Designing a minibinder against a NusG-like domain

The target is a NusG-like N-terminal domain-containing protein from Roseburia intestinalis, possibly just one domain of it.

Target sequence: MEQSLVWYPVQSNEERAYIVKNKWQLKKFNRIFGCEAFIYPALYVNFFGEFTPVDIKSISSYEKLGYKIIKL

The starting binder, 88 residues long: SREKRELKRIVRYAEMQEKILKLIDEGDKSAVDIGRKYLDKFRRLVEKKDKVLAKMTNPKFKRRFKRRGKRLERLYKKLERKLERLSQ

This is the structural model for those sequences.
């Protein structure tokens, strides 16, 4: 896993997380980041170059970690 | 440079571990779930740090990386223990 550079294309090493609530937002997310994500609703968290889908209820905790939460 | 990027990465990983631990200590229940979700990633980073260090040639970056790697490992063990106790 650590020698695998990316499961998804890396766009930034900034702490950013993206709200994906529906099919249209998922399509936009995949187009922007070159991903093949399939889970919604979800918060897509950029953890040092890898996007991980997590429960949207976790938004405030990621904000406390310094994440910028972005609506698509 | 590649070695500078590796040093920046290990510093940021340790900072993230520290933030997660702080939130867990403050009773943030979502931080516990976050810690559990990323624990395996932190473990793999700790396991690979010595291989990264062995490939470094700049003595200044190598020394700083070694120091940060020890911190990363200590924070990982603390996180692992804390999450284990919370699952009981």

The site on the target spans helical residues, including Glu14, Glu15, Ser61, Tyr62, Lys64 and Leu65, and a stretch of strand and loop bearing Phe47, Phe48, Glu50, Thr52 and Val54. Every structure here is modelled, and every verdict on binding is a prediction from a computed interface score, not a measurement. All mutations are in the binder, and each round is built on and compared with the best design so far.

1. Tyr38, in the binder's second helix, rests against target Phe47 and Tyr62 and hydrogen-bonds to the latter. What comes of changing tyrosine 38 to methionine? The variant scores below the start. Methionine keeps Phe47 but loses Tyr62, suggesting that this spot favors a ring able to hydrogen-bond.

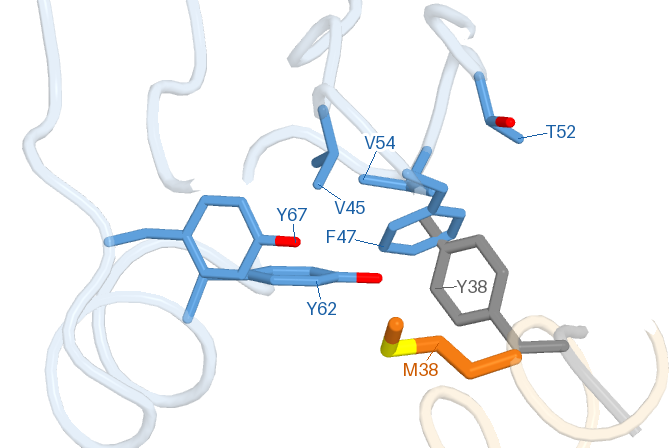
Tyrosine 38 to methionine near target Phe47 and Tyr62, with the old side chain gray, the new one orange and target residues blue. Each close-up shows one of several predicted models, with close polar atoms joined by dashes; the text follows the consensus of the predictions, so the two can differ.

2. In the first helix, Lys19 touches target Leu65 and hydrogen-bonds to its backbone, while Leu23 meets target Lys64 and Leu65. How do lysine 19 to leucine and leucine 23 to methionine fare together? The pair is far inferior by the score, with no reliable placement on the target. Leucine cannot make lysine's side-chain hydrogen bond, but either mutation could be responsible.

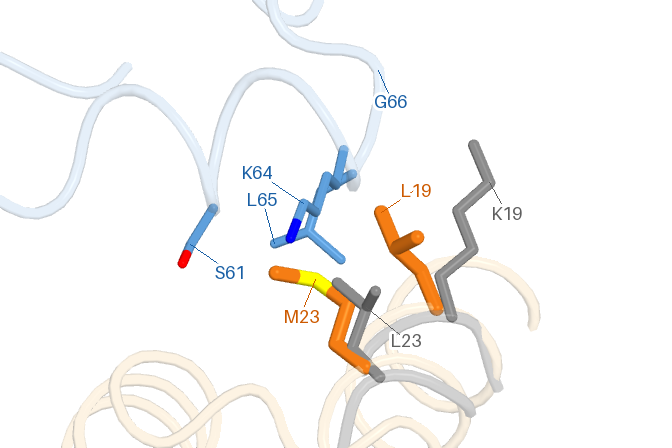
Lysine 19 to leucine and leucine 23 to methionine, overlaid on the earlier pose by target Lys64 and Leu65.

3. Lys37, in the second helix, lies against target Thr52 and Val54. What if lysine 37 to arginine accompanies lysine 19 to histidine, beside target Leu65? This is expected to be a much weaker binder, and its pose is uncertain. Histidine's shorter reach or arginine's bulkier tip may fit poorly.

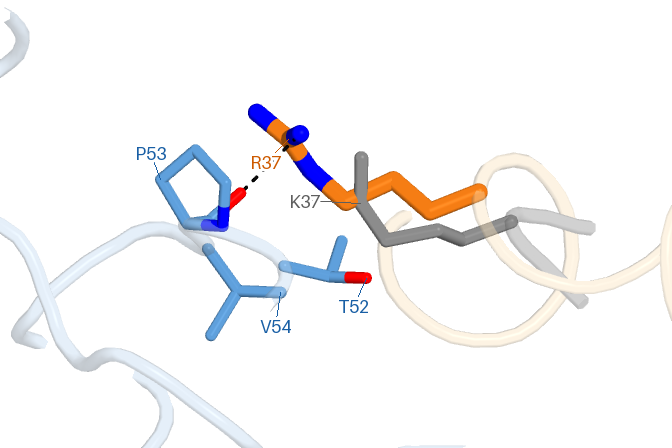
Lysine 37 to arginine near target Thr52, Pro53 and Val54.

4. Ile34, also in the second helix, nestles against target Ser61, Tyr62 and Leu65. What does isoleucine 34 to threonine do? The score falls far below the start, and no dependable pose emerges. Threonine is smaller and more polar, so it probably fills this largely hydrophobic spot poorly.

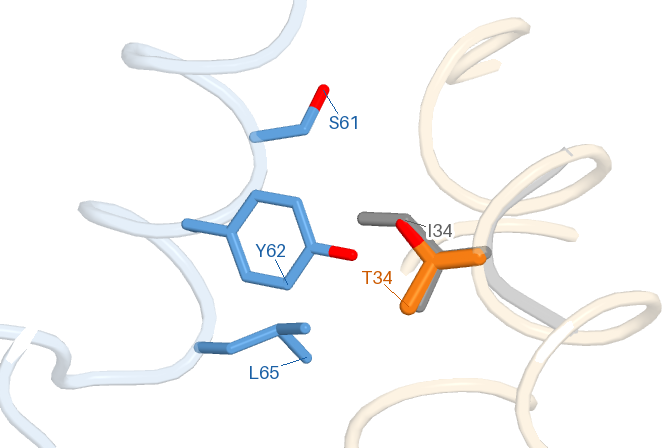
Isoleucine 34 to threonine, overlaid on the earlier pose by target Ser61, Tyr62 and Leu65.

5. From the loop between those helices, Asp28 hydrogen-bonds to target Ser61 and forms a salt bridge with target Lys64. How does aspartate 28 to histidine compare? It is far inferior by the score, leaving the binding arrangement unresolved. Losing the negative charge opposite Lys64 is a likely cause.

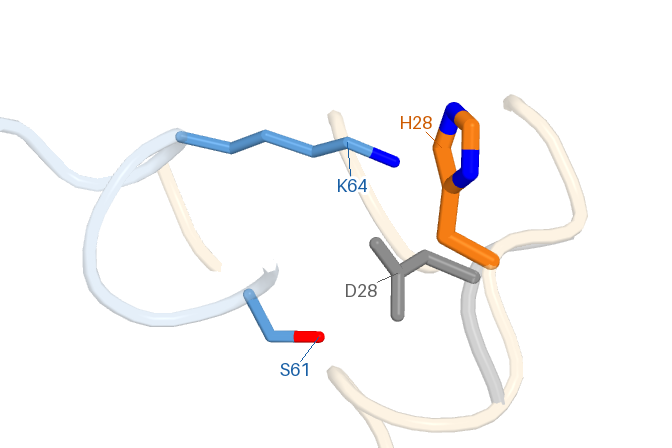
Aspartate 28 to histidine, overlaid on the earlier pose by target Ser61 and Lys64.

6. Met16, in the first helix, contacts target Glu15, Phe47 and Leu65; Lys41, in the second, lies along target Phe47 and pairs with Glu50. What follows from methionine 16 to isoleucine with lysine 41 to valine? A weaker binder is expected, with no trustworthy pose. Both replacements are shorter and branched, and valine cannot form a salt bridge, though their effects cannot be separated.

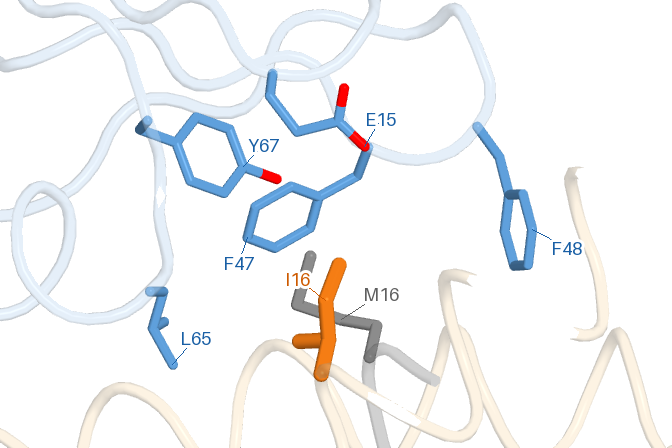
Methionine 16 to isoleucine near target Glu15, Phe47 and Leu65.

7. Ile20, in the first helix, touches target Leu65, whereas binder Lys48, in the second, has no consistent target contact. What about isoleucine 20 to leucine plus lysine 48 to leucine? The variant scores below the start and cannot be placed with confidence. Altered shape beside Leu65 could matter, as could the lost charge.

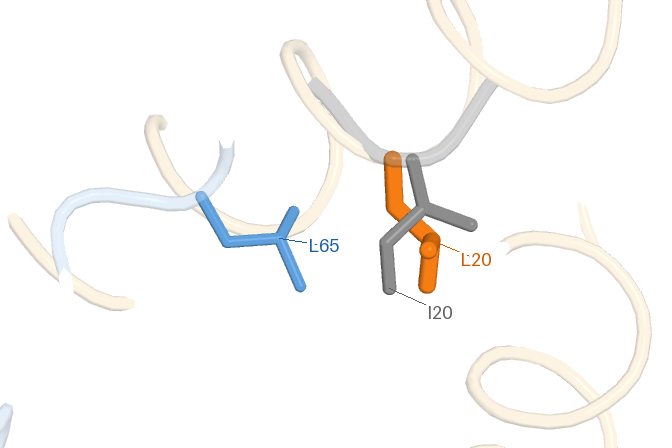
Isoleucine 20 to leucine beside target Leu65.

8. Arg12, in the first helix, forms a salt bridge with target Glu15 and leans on target Phe48. What is the effect of arginine 12 to lysine? The score is about level, so the starting design stays. Lysine gives up Phe48 but keeps the bridge, suggesting that this ring contact is dispensable.

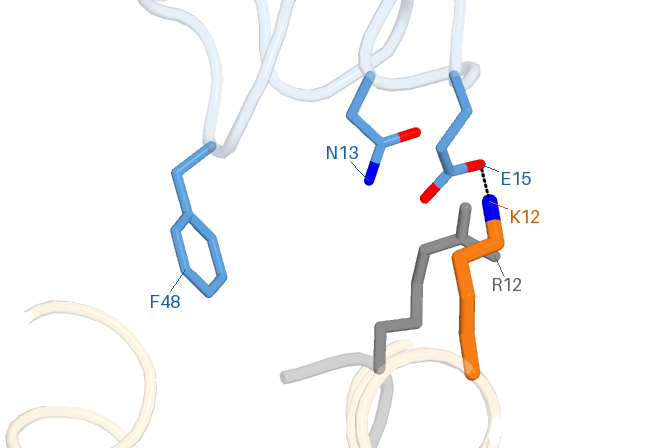
Arginine 12 to lysine near target Glu15 and Phe48.

9. Tyr38 contacts target Phe47 and Tyr62, while binder Phe61, in the third helix, has no steady partner on the target. How do tyrosine 38 to histidine and phenylalanine 61 to tyrosine perform? They are far superior by the score, and both are carried forward. His38 keeps both contacts and the Tyr62 hydrogen bond, and adds target Thr52. The pose shifts: binder Lys41 hydrogen-bonds to the backbone of target Phe48, and binder Arg44 pairs with target Glu50. A smaller polar ring may allow closer seating, but Tyr61, though still without target contact, could contribute.

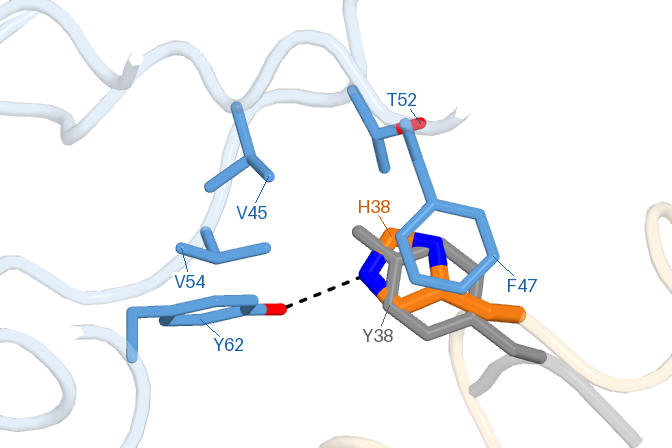
Tyrosine 38 to histidine among target Phe47, Thr52 and Tyr62.

10. Neither Gly35 nor Lys48, in the binder's second helix, consistently touches the target. Where do glycine 35 to alanine and lysine 48 to glutamate lead? The result scores below the round 9 design. Neither new residue makes steady contact, yet the pose moves. Binder Tyr13 gains contacts with target Glu14, Phe47 and Phe48, while binder Met16, Leu23 and Asp28 let go of target Phe48, Leu65 and Ser61, respectively. The effect is presumably indirect.

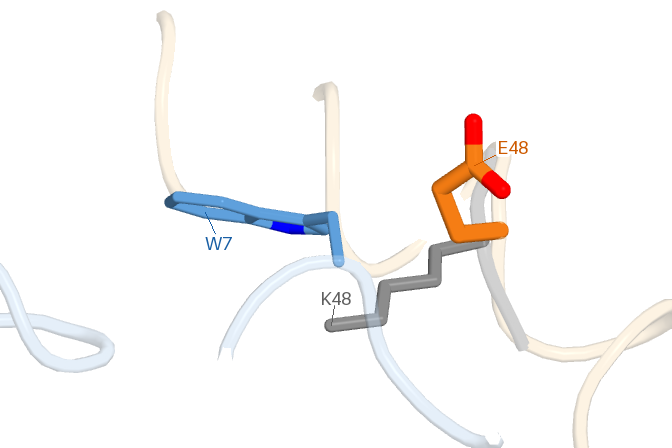
Lysine 48 to glutamate with target Trp7, the old binder overlaid on the new pose.

11. Gln17, in the first helix, also lacks a regular target contact. What happens with glutamine 17 to leucine? A much weaker binder is predicted. Leucine makes no steady contact either; binder Arg9 and Tyr13 gain some, while the same three contacts disappear as in round 10. These changes do not clearly explain so large a drop.

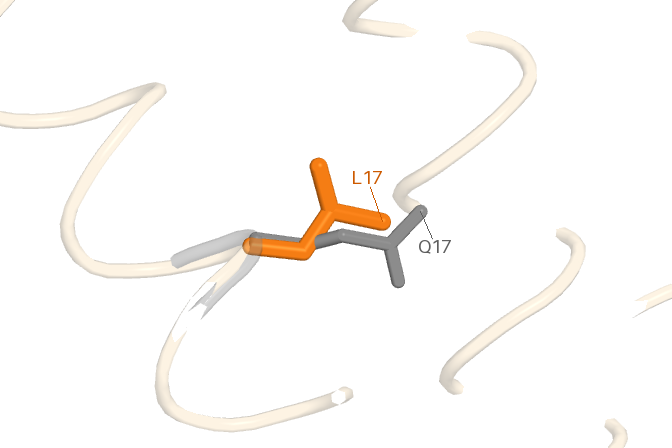
Glutamine 17 to leucine, the old binder overlaid on the new pose, with no target residue close enough to draw.

12. Ser30 and Ala31, early in the second helix, only graze target Ser61. How does serine 30 to arginine with alanine 31 to glutamine turn out? The score barely moves, and neither is kept. In a shifted pose, Arg30 reaches target Lys57, and Gln31 touches target Leu65 and hydrogen-bonds to the Ser61 backbone. The same three contacts vanish again, so the gains may merely offset the losses.

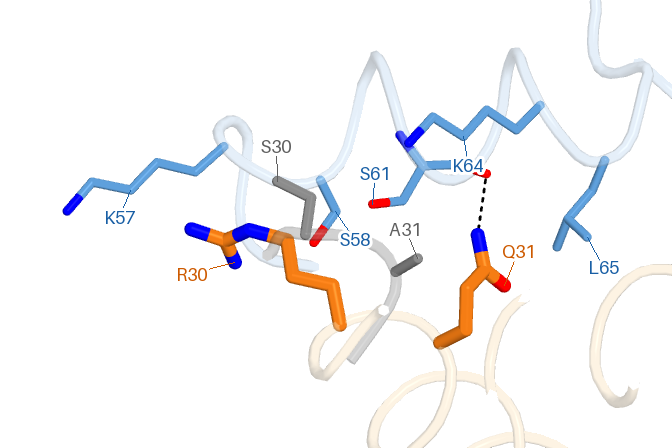
Serine 30 to arginine and alanine 31 to glutamine near target Lys57, Ser61 and Leu65.

13. Leu45, in the binder's second helix, just brushes target Phe48. What does leucine 45 to alanine bring? It is expected to be a much stronger binder and becomes the best design so far. Alanine has no steady target contact, but binder Arg9 gains a hydrogen bond to the Phe48 backbone, and binder Ser30 settles against target Ser58. Removing bulk may let the helices seat better.

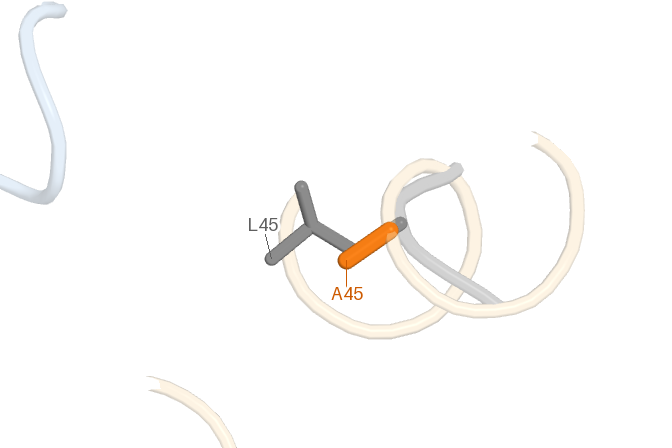
Leucine 45 to alanine, the old binder overlaid on the new pose, with no target residue near enough to show.

14. With Ser30 now against target Ser58, how does serine 30 to asparagine fare? It roughly ties the round 13 design, which stays. Asparagine keeps Ser58 and hydrogen-bonds to target Ser61 and the Lys57 backbone, while binder Ile34 loses Ser61. Such bonds may add little where water could satisfy the same groups.

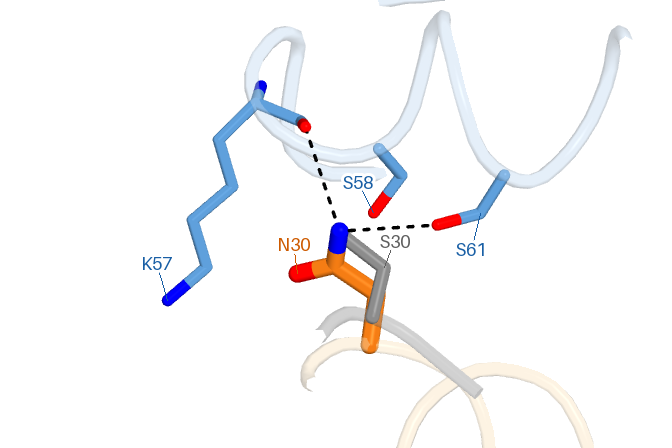
Serine 30 to asparagine beside target Lys57, Ser58 and Ser61.

15. In the current pose, Arg12 pairs with target Glu14 and still touches Phe48. What results from arginine 12 to tryptophan? The variant scores far below the best design so far. Tryptophan contacts target Glu15, Phe47 and Phe48 and hydrogen-bonds to Glu15, but the pose shifts. Binder Arg9 loses its salt bridge to target Glu14, and binder Met16 and Ser30 each lose a contact. The rigid, bulky ring probably displaces its neighbors.

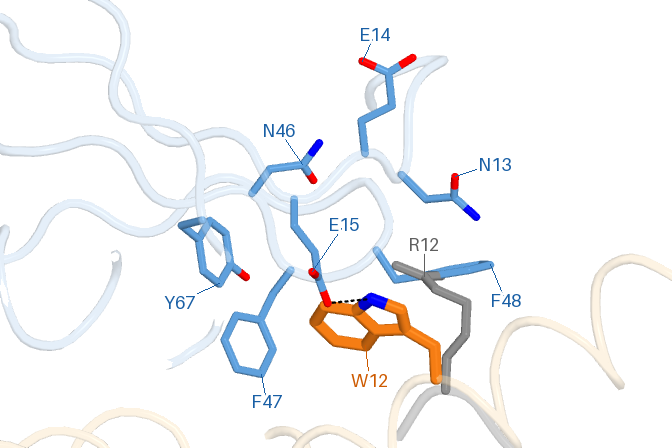
Arginine 12 to tryptophan near target Glu14, Glu15, Phe47 and Phe48.

16. Arg5, in the first helix, has no lasting target contact, while Arg12 meets target Glu14 and Phe48. What about arginine 5 to lysine with arginine 12 to glutamine? The score is essentially unchanged, and neither is adopted. Lys5 makes no steady contact, and Gln12 keeps Phe48 without the salt bridge. Position 12 seems to need flexibility more than charge.

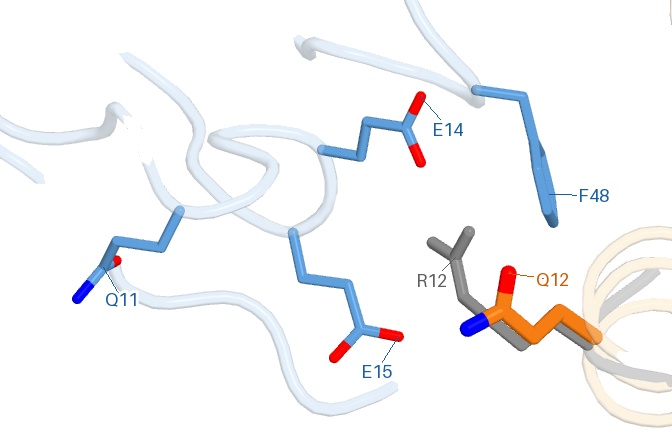
Arginine 12 to glutamine near target Glu14, Glu15 and Phe48.

17. Lys19 still touches target Leu65, and Ile34 meets target Ser61, Tyr62 and Leu65. How do lysine 19 to methionine and isoleucine 34 to glutamine compare? They are far inferior by the score, with no convincing pose. A polar residue at 34 may be unsuitable, as in round 4, though the change at 19 could also be responsible.

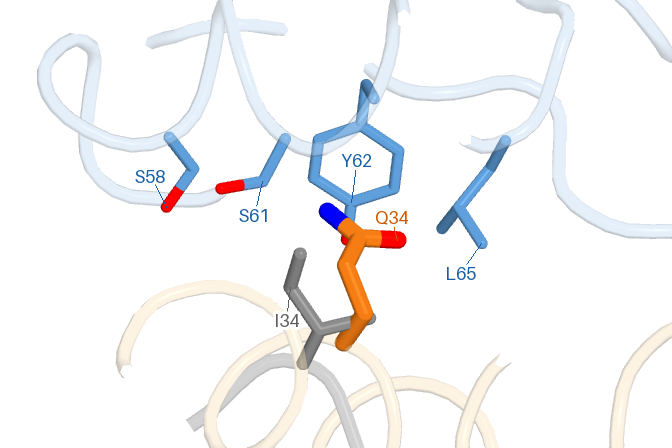
Isoleucine 34 to glutamine, overlaid on the earlier pose by target Ser61, Tyr62 and Leu65.

The overall best is the round 13 design, carrying tyrosine 38 to histidine, leucine 45 to alanine and phenylalanine 61 to tyrosine. It scores far above the start, and its interface is predicted with confidence.

Final sequence: SREKRELKRIVRYAEMQEKILKLIDEGDKSAVDIGRKHLDKFRRAVEKKDKVLAKMTNPKYKRRFKRRGKRLERLYKKLERKLERLSQ

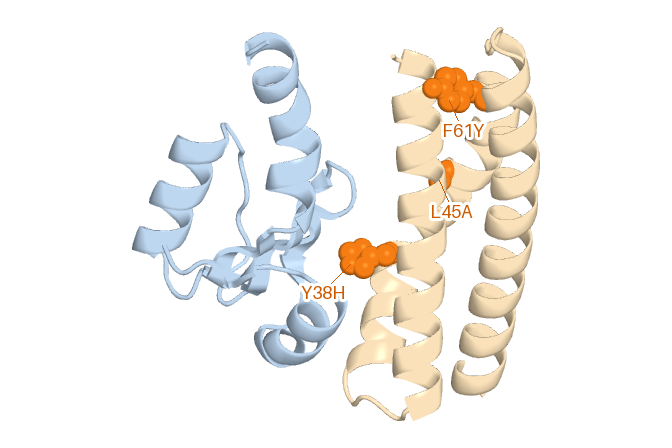
The final complex, with the target pale blue, the binder pale orange and side chains that differ from the start as orange spheres.

The predictions favor a binder that covers target Phe47, Phe48, Tyr62 and Leu65 with hydrophobic side chains, using Met16, Ile20, Leu23, Ile34 and Phe42. At binder position 38 they favor a hydrogen-bonding ring, with histidine scoring best alongside binder Tyr61, and at 45 a small side chain. Charged binder residues frame this core: Asp28 faces target Lys64, Lys41 and Arg44 face target Glu50, and Arg9 and Arg12 face target Glu14. Binder positions 12 and 30 tolerate several flexible or polar side chains.

The predictions disfavor a polar residue at binder position 34, histidine at 28, methionine at 38, tryptophan at 12 and leucine at 17, even though that last position makes no steady target contact. Binder Lys19 is safest kept, although it was only ever replaced alongside another mutation.